# Mutating a minibinder against tRNA pseudouridine(55) synthase

The target was tRNA pseudouridine(55) synthase from a Euryarchaeota archaeon.

Target sequence: MVHRKKVNEVKQSRSEKTYTIRFRGDGIDDQEKAEEAILSLSGQIIDQETPRRVSHRRASKTRRRKVTSIDKVSFDGEEIEVTLRCEAGTYVKELVHSDEGRTTPSVQSVLDADCEVIWLDVLEIHDD

Starting binder: NEIFIFKVPDDLDEDELFDRAFELIKQLAEAFGAKVRARYRPKNRSSKDGKGDVAYLIFEVLR

Modelled complex:
Amino acid sequence: MVHRKKVNEVKQSRSEKTYTIRFRGDGIDDQEKAEEAILSLSGQIIDQETPRRVSHRRASKTRRRKVTSIDKVSFDGEEIEVTLRCEAGTYVKELVHSDEGRTTPSVQSVLDADCEVIWLDVLEIHDD
Amino acid sequence: NEIFIFKVPDDLDEDELFDRAFELIKQLAEAFGAKVRARYRPKNRSSKDGKGDVAYLIFEVLR
């Protein structure tokens, strides 16, 4: 396995990434308004406290992360697919499900609906 | 196309592992003119059978 010091030579830590995320949203009645709400996160800076799922191995702190753009939202019953670009180090699962408010704003908060990630795909790592 | 599937052990940081593994695999594939598609499938919290689902990292090398 790569020693931690040698991992510092991998130059992926500052690159933005584009993801497609599929998630389930419970209680969404108006897809057009839901799409508008999700798109409202485009260009916003979110606050992410250390996610609960990693709190035993990561120092507790709040991170500011930019959701650079959101450019596709599609609905398939209760499942939604979103394509978005965000800065390195963004906890994308928590961007979706809010992590009980540790990520603010979030997809769950703007939809006012319970959200659960089904999968996420990395479409691109942006090297500028 | 080749597909590599990795089961994430419960004691590892799946976010760090996904990011680092994808970056390394992408760099290697690009050296051979190939692209990589990566999917992360997290644990399924709605499992009814009482067994914890596991997270998977899935890498597809596209030629």

All structures and changes in binding described here came from computation, not experiment.

1. The first variant combined K26M in the binder's first helix with Y40F in its second strand, and it ranked lower than the starting design. The mutations removed a positive charge and a hydroxyl group. Neither protein could be placed reliably on the target, so no contact explained the drop. The starting design remained the parent.

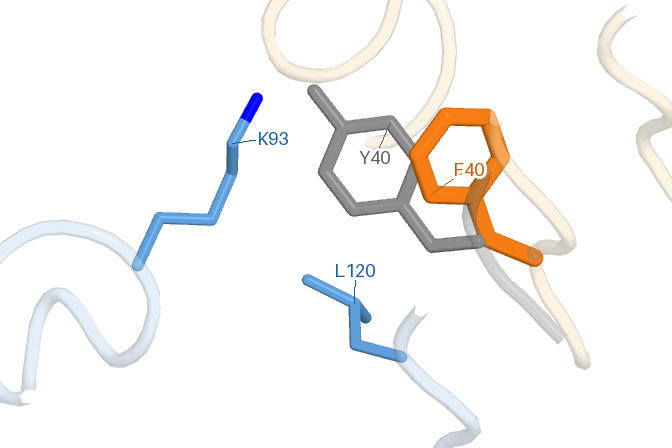
Binder mutation Y40F, with the old side chain in gray, the new one in orange, and target K93 and L120 in blue. Throughout, dashed lines are the polar contacts of just the one model drawn; some don't hold up in repeat predictions, and the text doesn't count them.

2. Y40A on its own was predicted to be damaging. Alanine gave up the whole aromatic ring and generally suits a strand less well than tyrosine, but without a trustworthy model of the complex the cause stayed unknown.

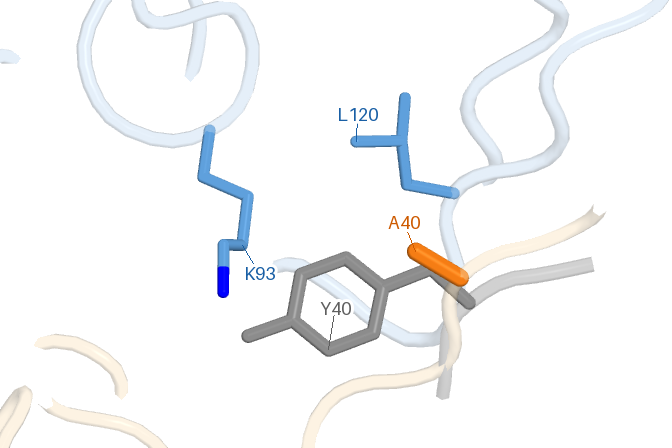
Binder mutation Y40A with target K93 and L120.

3. R39L in the second strand, together with P42K in the following loop, gave a poorer predicted binder. The pair moved a positive charge along the chain and removed a rigid proline. The binding geometry was still unresolved, and the two effects could not be separated.

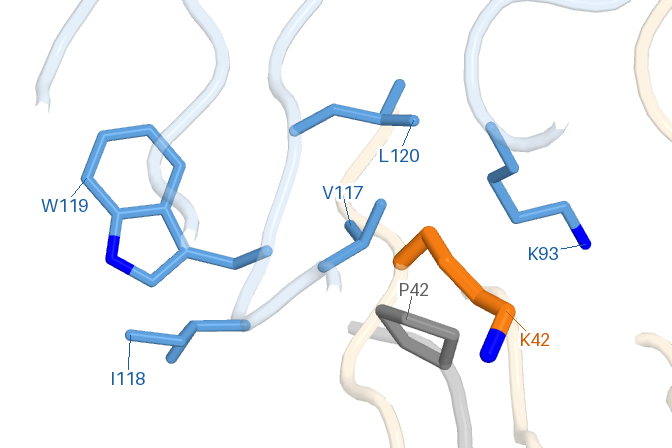
Binder mutation P42K with target K93 and V117 through L120.

4. With R39L alone, computed binding went down. Exchanging this arginine for a hydrophobic side chain was therefore unfavorable even with P42 intact, although there were no dependable contacts to show why.

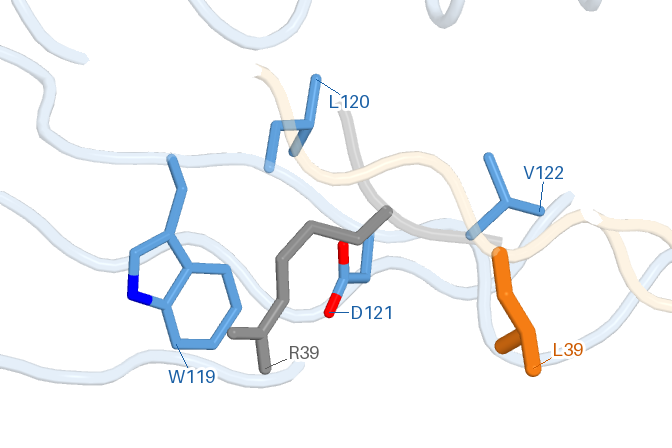
Binder mutation R39L with target W119, L120, D121 and V122.

5. Q27E in the first helix and R41I in the second strand were jointly predicted to be advantageous, and this variant became the parent. The binder now had a well-defined position on the target. Yet E27 made no lasting contact, and I41 only grazed target I118 and W119. Isoleucine may have steadied the strand, or the lower net charge may have suited a site rich in arginine and lysine, but neither mutation could be credited alone.

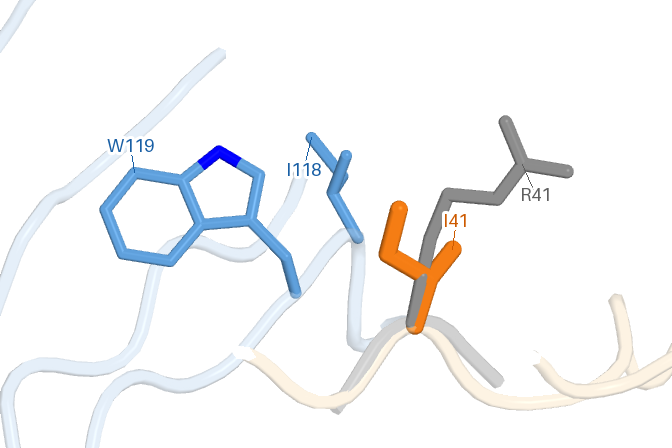
Binder mutation R41I with target I118 and W119.

6. R39Q made a much poorer predicted binder and was discarded. In the parent, R39 lay against target W119 and D121 and formed a salt bridge with the aspartate. With glutamine, the complex was no longer modelled reliably. Arginine can rest along an aromatic ring while pairing with an acid, a combination that the shorter, neutral glutamine probably could not replace.

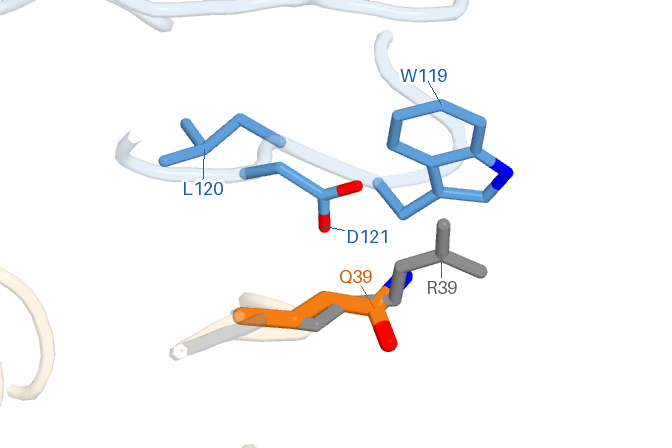
Binder mutation R39Q, laid onto the parent's pose, with target W119, L120 and D121.

7. L12Y in the loop before the first helix and E16Y within that helix were predicted to be tolerated, with no real gain, so the parent was kept. L12 had brushed target R57, and E16 had formed a salt bridge with target R58. Neither tyrosine held a consistent contact, which suggested that the original interactions contributed little in this parent.

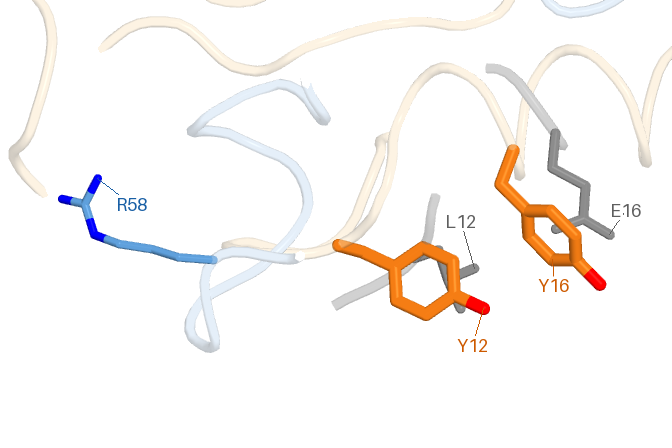
Binder mutations L12Y and E16Y with target R58.

8. K26R left computed binding about where it was and was not carried forward. The lysine had no regular partner on the target, whereas the arginine kept the positive charge and leaned against target I125. An added contact did not necessarily bring a better prediction.

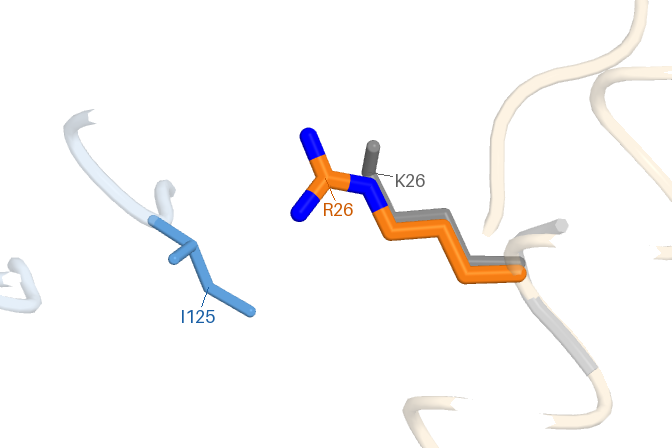
Binder mutation K26R with target I125.

9. A variant carrying D15K and F22Y, both in the first helix, ranked lower. In the parent, D15 formed a salt bridge with target R53 and touched target Y91, while F22 sat against target V122 and I125. The variant's placement was uncertain. Lysine may have been repelled by R53, and the tyrosine hydroxyl may have suited the hydrophobic patch poorly; either could have caused the loss.

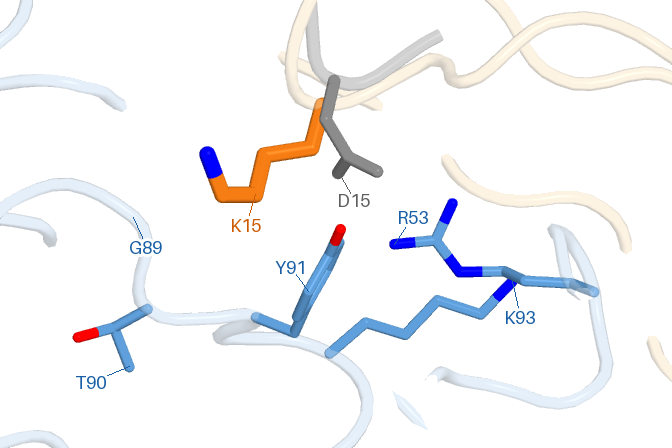
Binder mutation D15K with target R53, G89, T90, Y91 and K93.

10. Pairing F22Y with the reversion I41R was predicted to be damaging. Y22 still met target V122 and I125, and R41, like the isoleucine, only skimmed target I118 and W119. Elsewhere, binder D15 lost its contact with target Y91. These small differences did not clearly explain the result. Both variants containing Y22 had ranked lower, but neither isolated it.

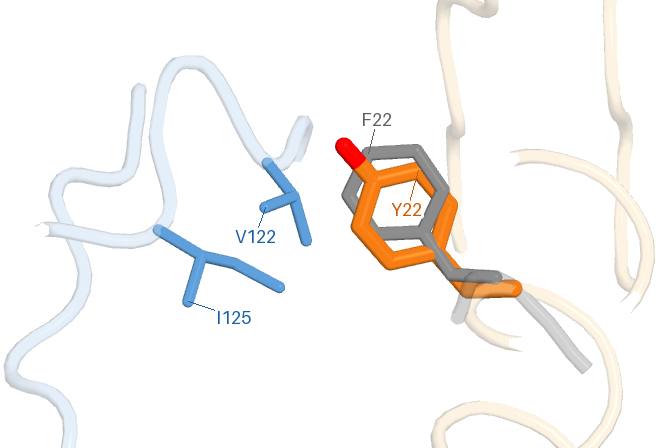
Binder mutation F22Y with target V122 and I125.

11. With D15Y and E23Q in the first helix, the variant ranked about level with the parent, which stayed in place. Y15 gave up the salt bridge to target R53 and rested on target G89 and Y91. Q23 kept the contact with target Q12 and added target I125. The binder also shifted, so that its D11 hydrogen-bonded to target H56 and its L12 made a backbone hydrogen bond to R53. The new interactions may simply have offset the lost charge pair.

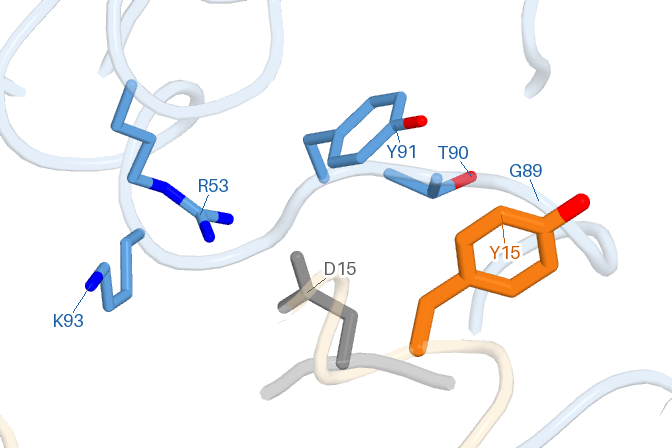
Binder mutation D15Y with target R53, G89, T90, Y91 and K93.

12. Y40F together with P42L sent computed binding sharply down. The parent's Y40 hydrogen-bonded to target K93, lay against K93 and target L120, and paired its backbone with that of L120. P42 nestled against target K93 and V117. The variant had no dependable binding geometry. Phenylalanine lacks the hydrogen-bonding hydroxyl, and leucine may have loosened a loop shaped by proline, but their shares of the loss were unknown.

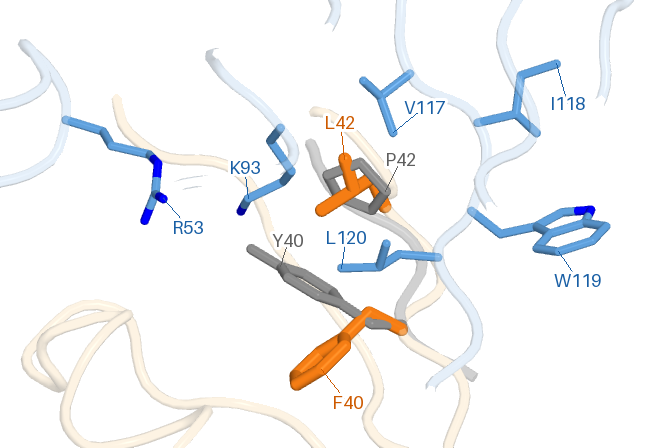
Binder mutations Y40F and P42L with target R53, K93 and V117 through L120.

13. A38K and R39V, neighbors in the second strand, were predicted to be severely damaging. A38 had made a backbone-to-backbone hydrogen bond with target V122, beside the contacts of R39 with target W119 and D121. No convincing complex emerged for the variant. The bulky lysine may have interfered, but valine also joined leucine and glutamine as an uncharged replacement for R39 in a lower-ranking variant, pointing again to the salt bridge.

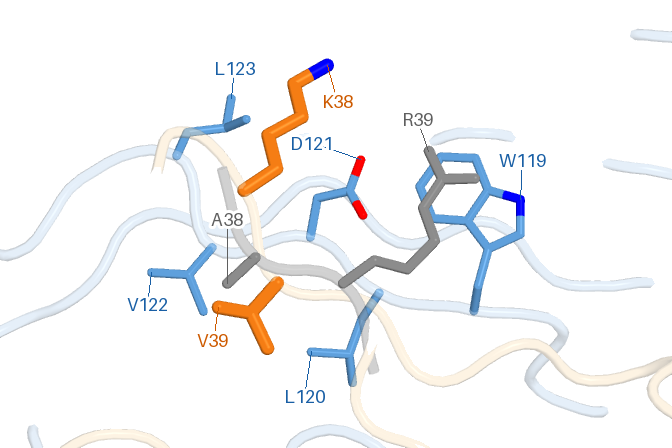
Binder mutations A38K and R39V, laid onto the parent's pose, with target W119 through L123.

14. D15Q alone produced a far better predicted binder, which became the parent. In place of the aspartate's contacts with target R53 and Y91, Q15 hydrogen-bonded to target Y19 and to the backbone of target T90 and V92, and fitted against target V92 and L120. Binder D19 gained contact with target K17 and a hydrogen bond to target Y19, and binder D11 gained a backbone hydrogen bond to target R57. Binder Y40 lost its hydrogen bond to target K93. Glutamine reaches farther than aspartate, and its amide both donates and accepts hydrogen bonds. It probably matched this stretch of target backbone in a way that aspartate, lysine and tyrosine had not.

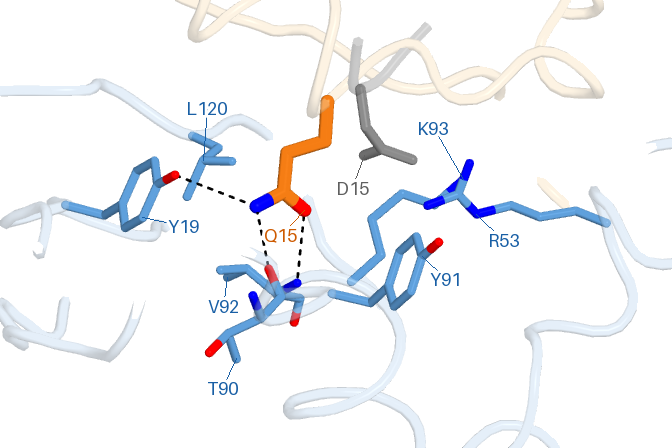
Binder mutation D15Q with target Y19, R53, T90 through K93, and L120.

15. Computed binding went up with E23R and Y40M, and both were carried forward. E23 had touched only target I125. R23 kept that contact, hydrogen-bonded to target Q12 and formed a salt bridge with target D127. M40 retained the packing and backbone pairing with target L120 but left target K93. Binder F18 settled against target L120 and D121, while binder D13 and E14 lost their salt bridges to target R58 and R53, respectively. Arginine's reach and charge may have helped, as may methionine's flexibility, but neither mutation was tested alone.

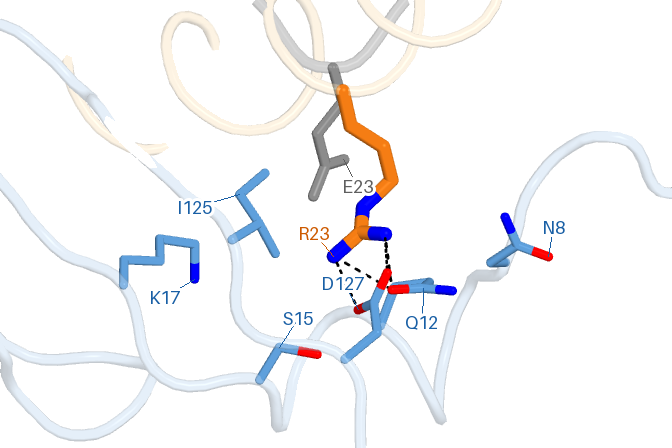
Binder mutation E23R with target residues including Q12, K17, I125 and D127.

16. The variant with D11H in the loop and D19L in the first helix ranked higher and took over as parent. D11 had no persistent contact in the preceding design, and H11 made only glancing contact with target R57. L19 gave up the aspartate's hydrogen bond to target Y19, but still lay against target K17 and Y19 and now reached target V122. Better hydrophobic packing was a plausible, though unisolated, source of the gain. It came despite the loss of the hydrogen bond from Q15 to target Y19, the contact of F18 with target D121, and the salt bridge from R23 to target D127.

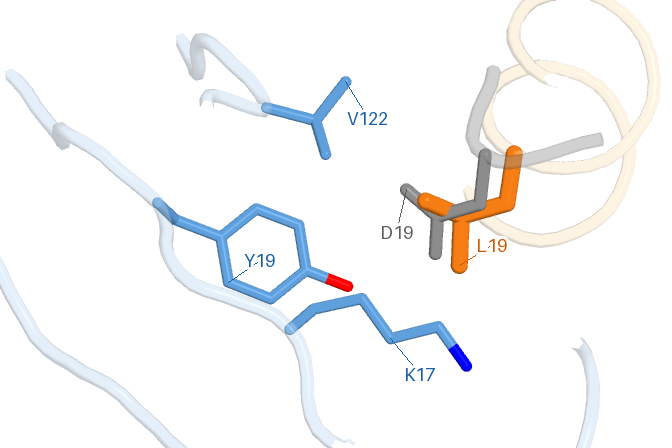
Binder mutation D19L with target K17, Y19 and V122.

17. D13V in the loop and F18Y in the first helix yielded a variant that ranked far lower. D13 had formed a salt bridge with target R53 and touched target V54; valine kept neither interaction. Y18 stayed against target L120 and V122 and added hydrogen bonds to their backbone. However, the binder shifted, breaking the backbone hydrogen bonds from A38 to target V122 and from R45 to target E116. The hydroxyl may have competed with the binder's own strand for the target backbone, although the lost salt bridge could also have been responsible.

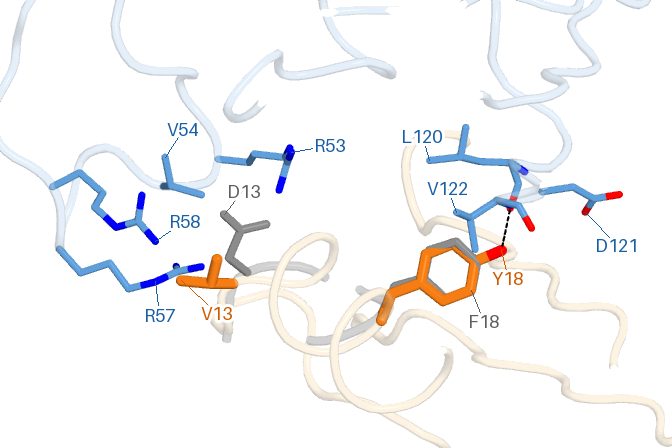
Binder mutations D13V and F18Y with target residues including R53, V54, L120 and V122.

18. K51P was predicted to be tolerated, without benefit, and was not kept. Neither lysine nor proline at this loop position engaged the target in a sustained way, consistent with the lack of effect.

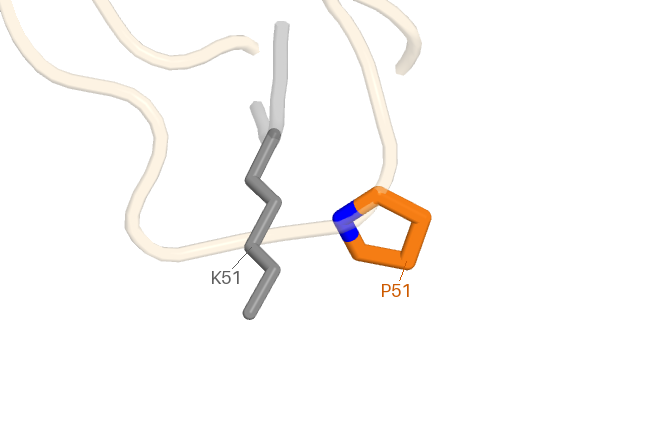
Binder mutation K51P, with no target residue near enough to be drawn.

The best design was variant 16, a far better predicted binder than the starting design, with a confidently modelled interface. It carried D11H, D15Q, D19L, E23R, Q27E, Y40M and R41I.

Final binder: NEIFIFKVPDHLDEQELFLRAFRLIKELAEAFGAKVRARMIPKNRSSKDGKGDVAYLIFEVLR

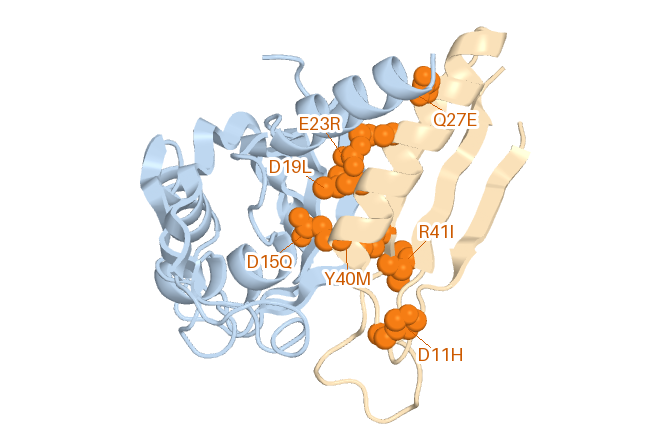
The whole final complex, with the target in pale blue, the binder in pale orange, and side chains that differ from the start as orange spheres.

Against this target, the predictions favored a binder that paired its second strand with the target's, through the backbone of A38 and M40 opposite target V122 and L120. Position 39 called for arginine, which met target W119 and D121. Position 40 accommodated tyrosine or methionine, whereas phenylalanine and alanine appeared only in lower-ranking variants. Proline at 42 fitted against target K93 and V117, though it was never mutated alone, and binder R45 and S46 added backbone hydrogen bonds to target E116.

On the first helix, the clearest predicted preference was glutamine at 15, bonded to the backbone of target T90 and V92. Hydrophobic F18, L19 and F22 covered the patch around target L120, V122 and I125, with the long R23 reaching target Q12. Acidic D13, E14 and E16 paired with target R53, K93 and R58, respectively, although E16 had appeared dispensable in an earlier parent. The predictions argued most clearly against uncharged replacements for R39. Less certainly, because the mutations came in pairs, they also disfavored lysine at 15 or 38, valine at 13, loss of P42, and a hydroxyl on the ring at 18 or 22.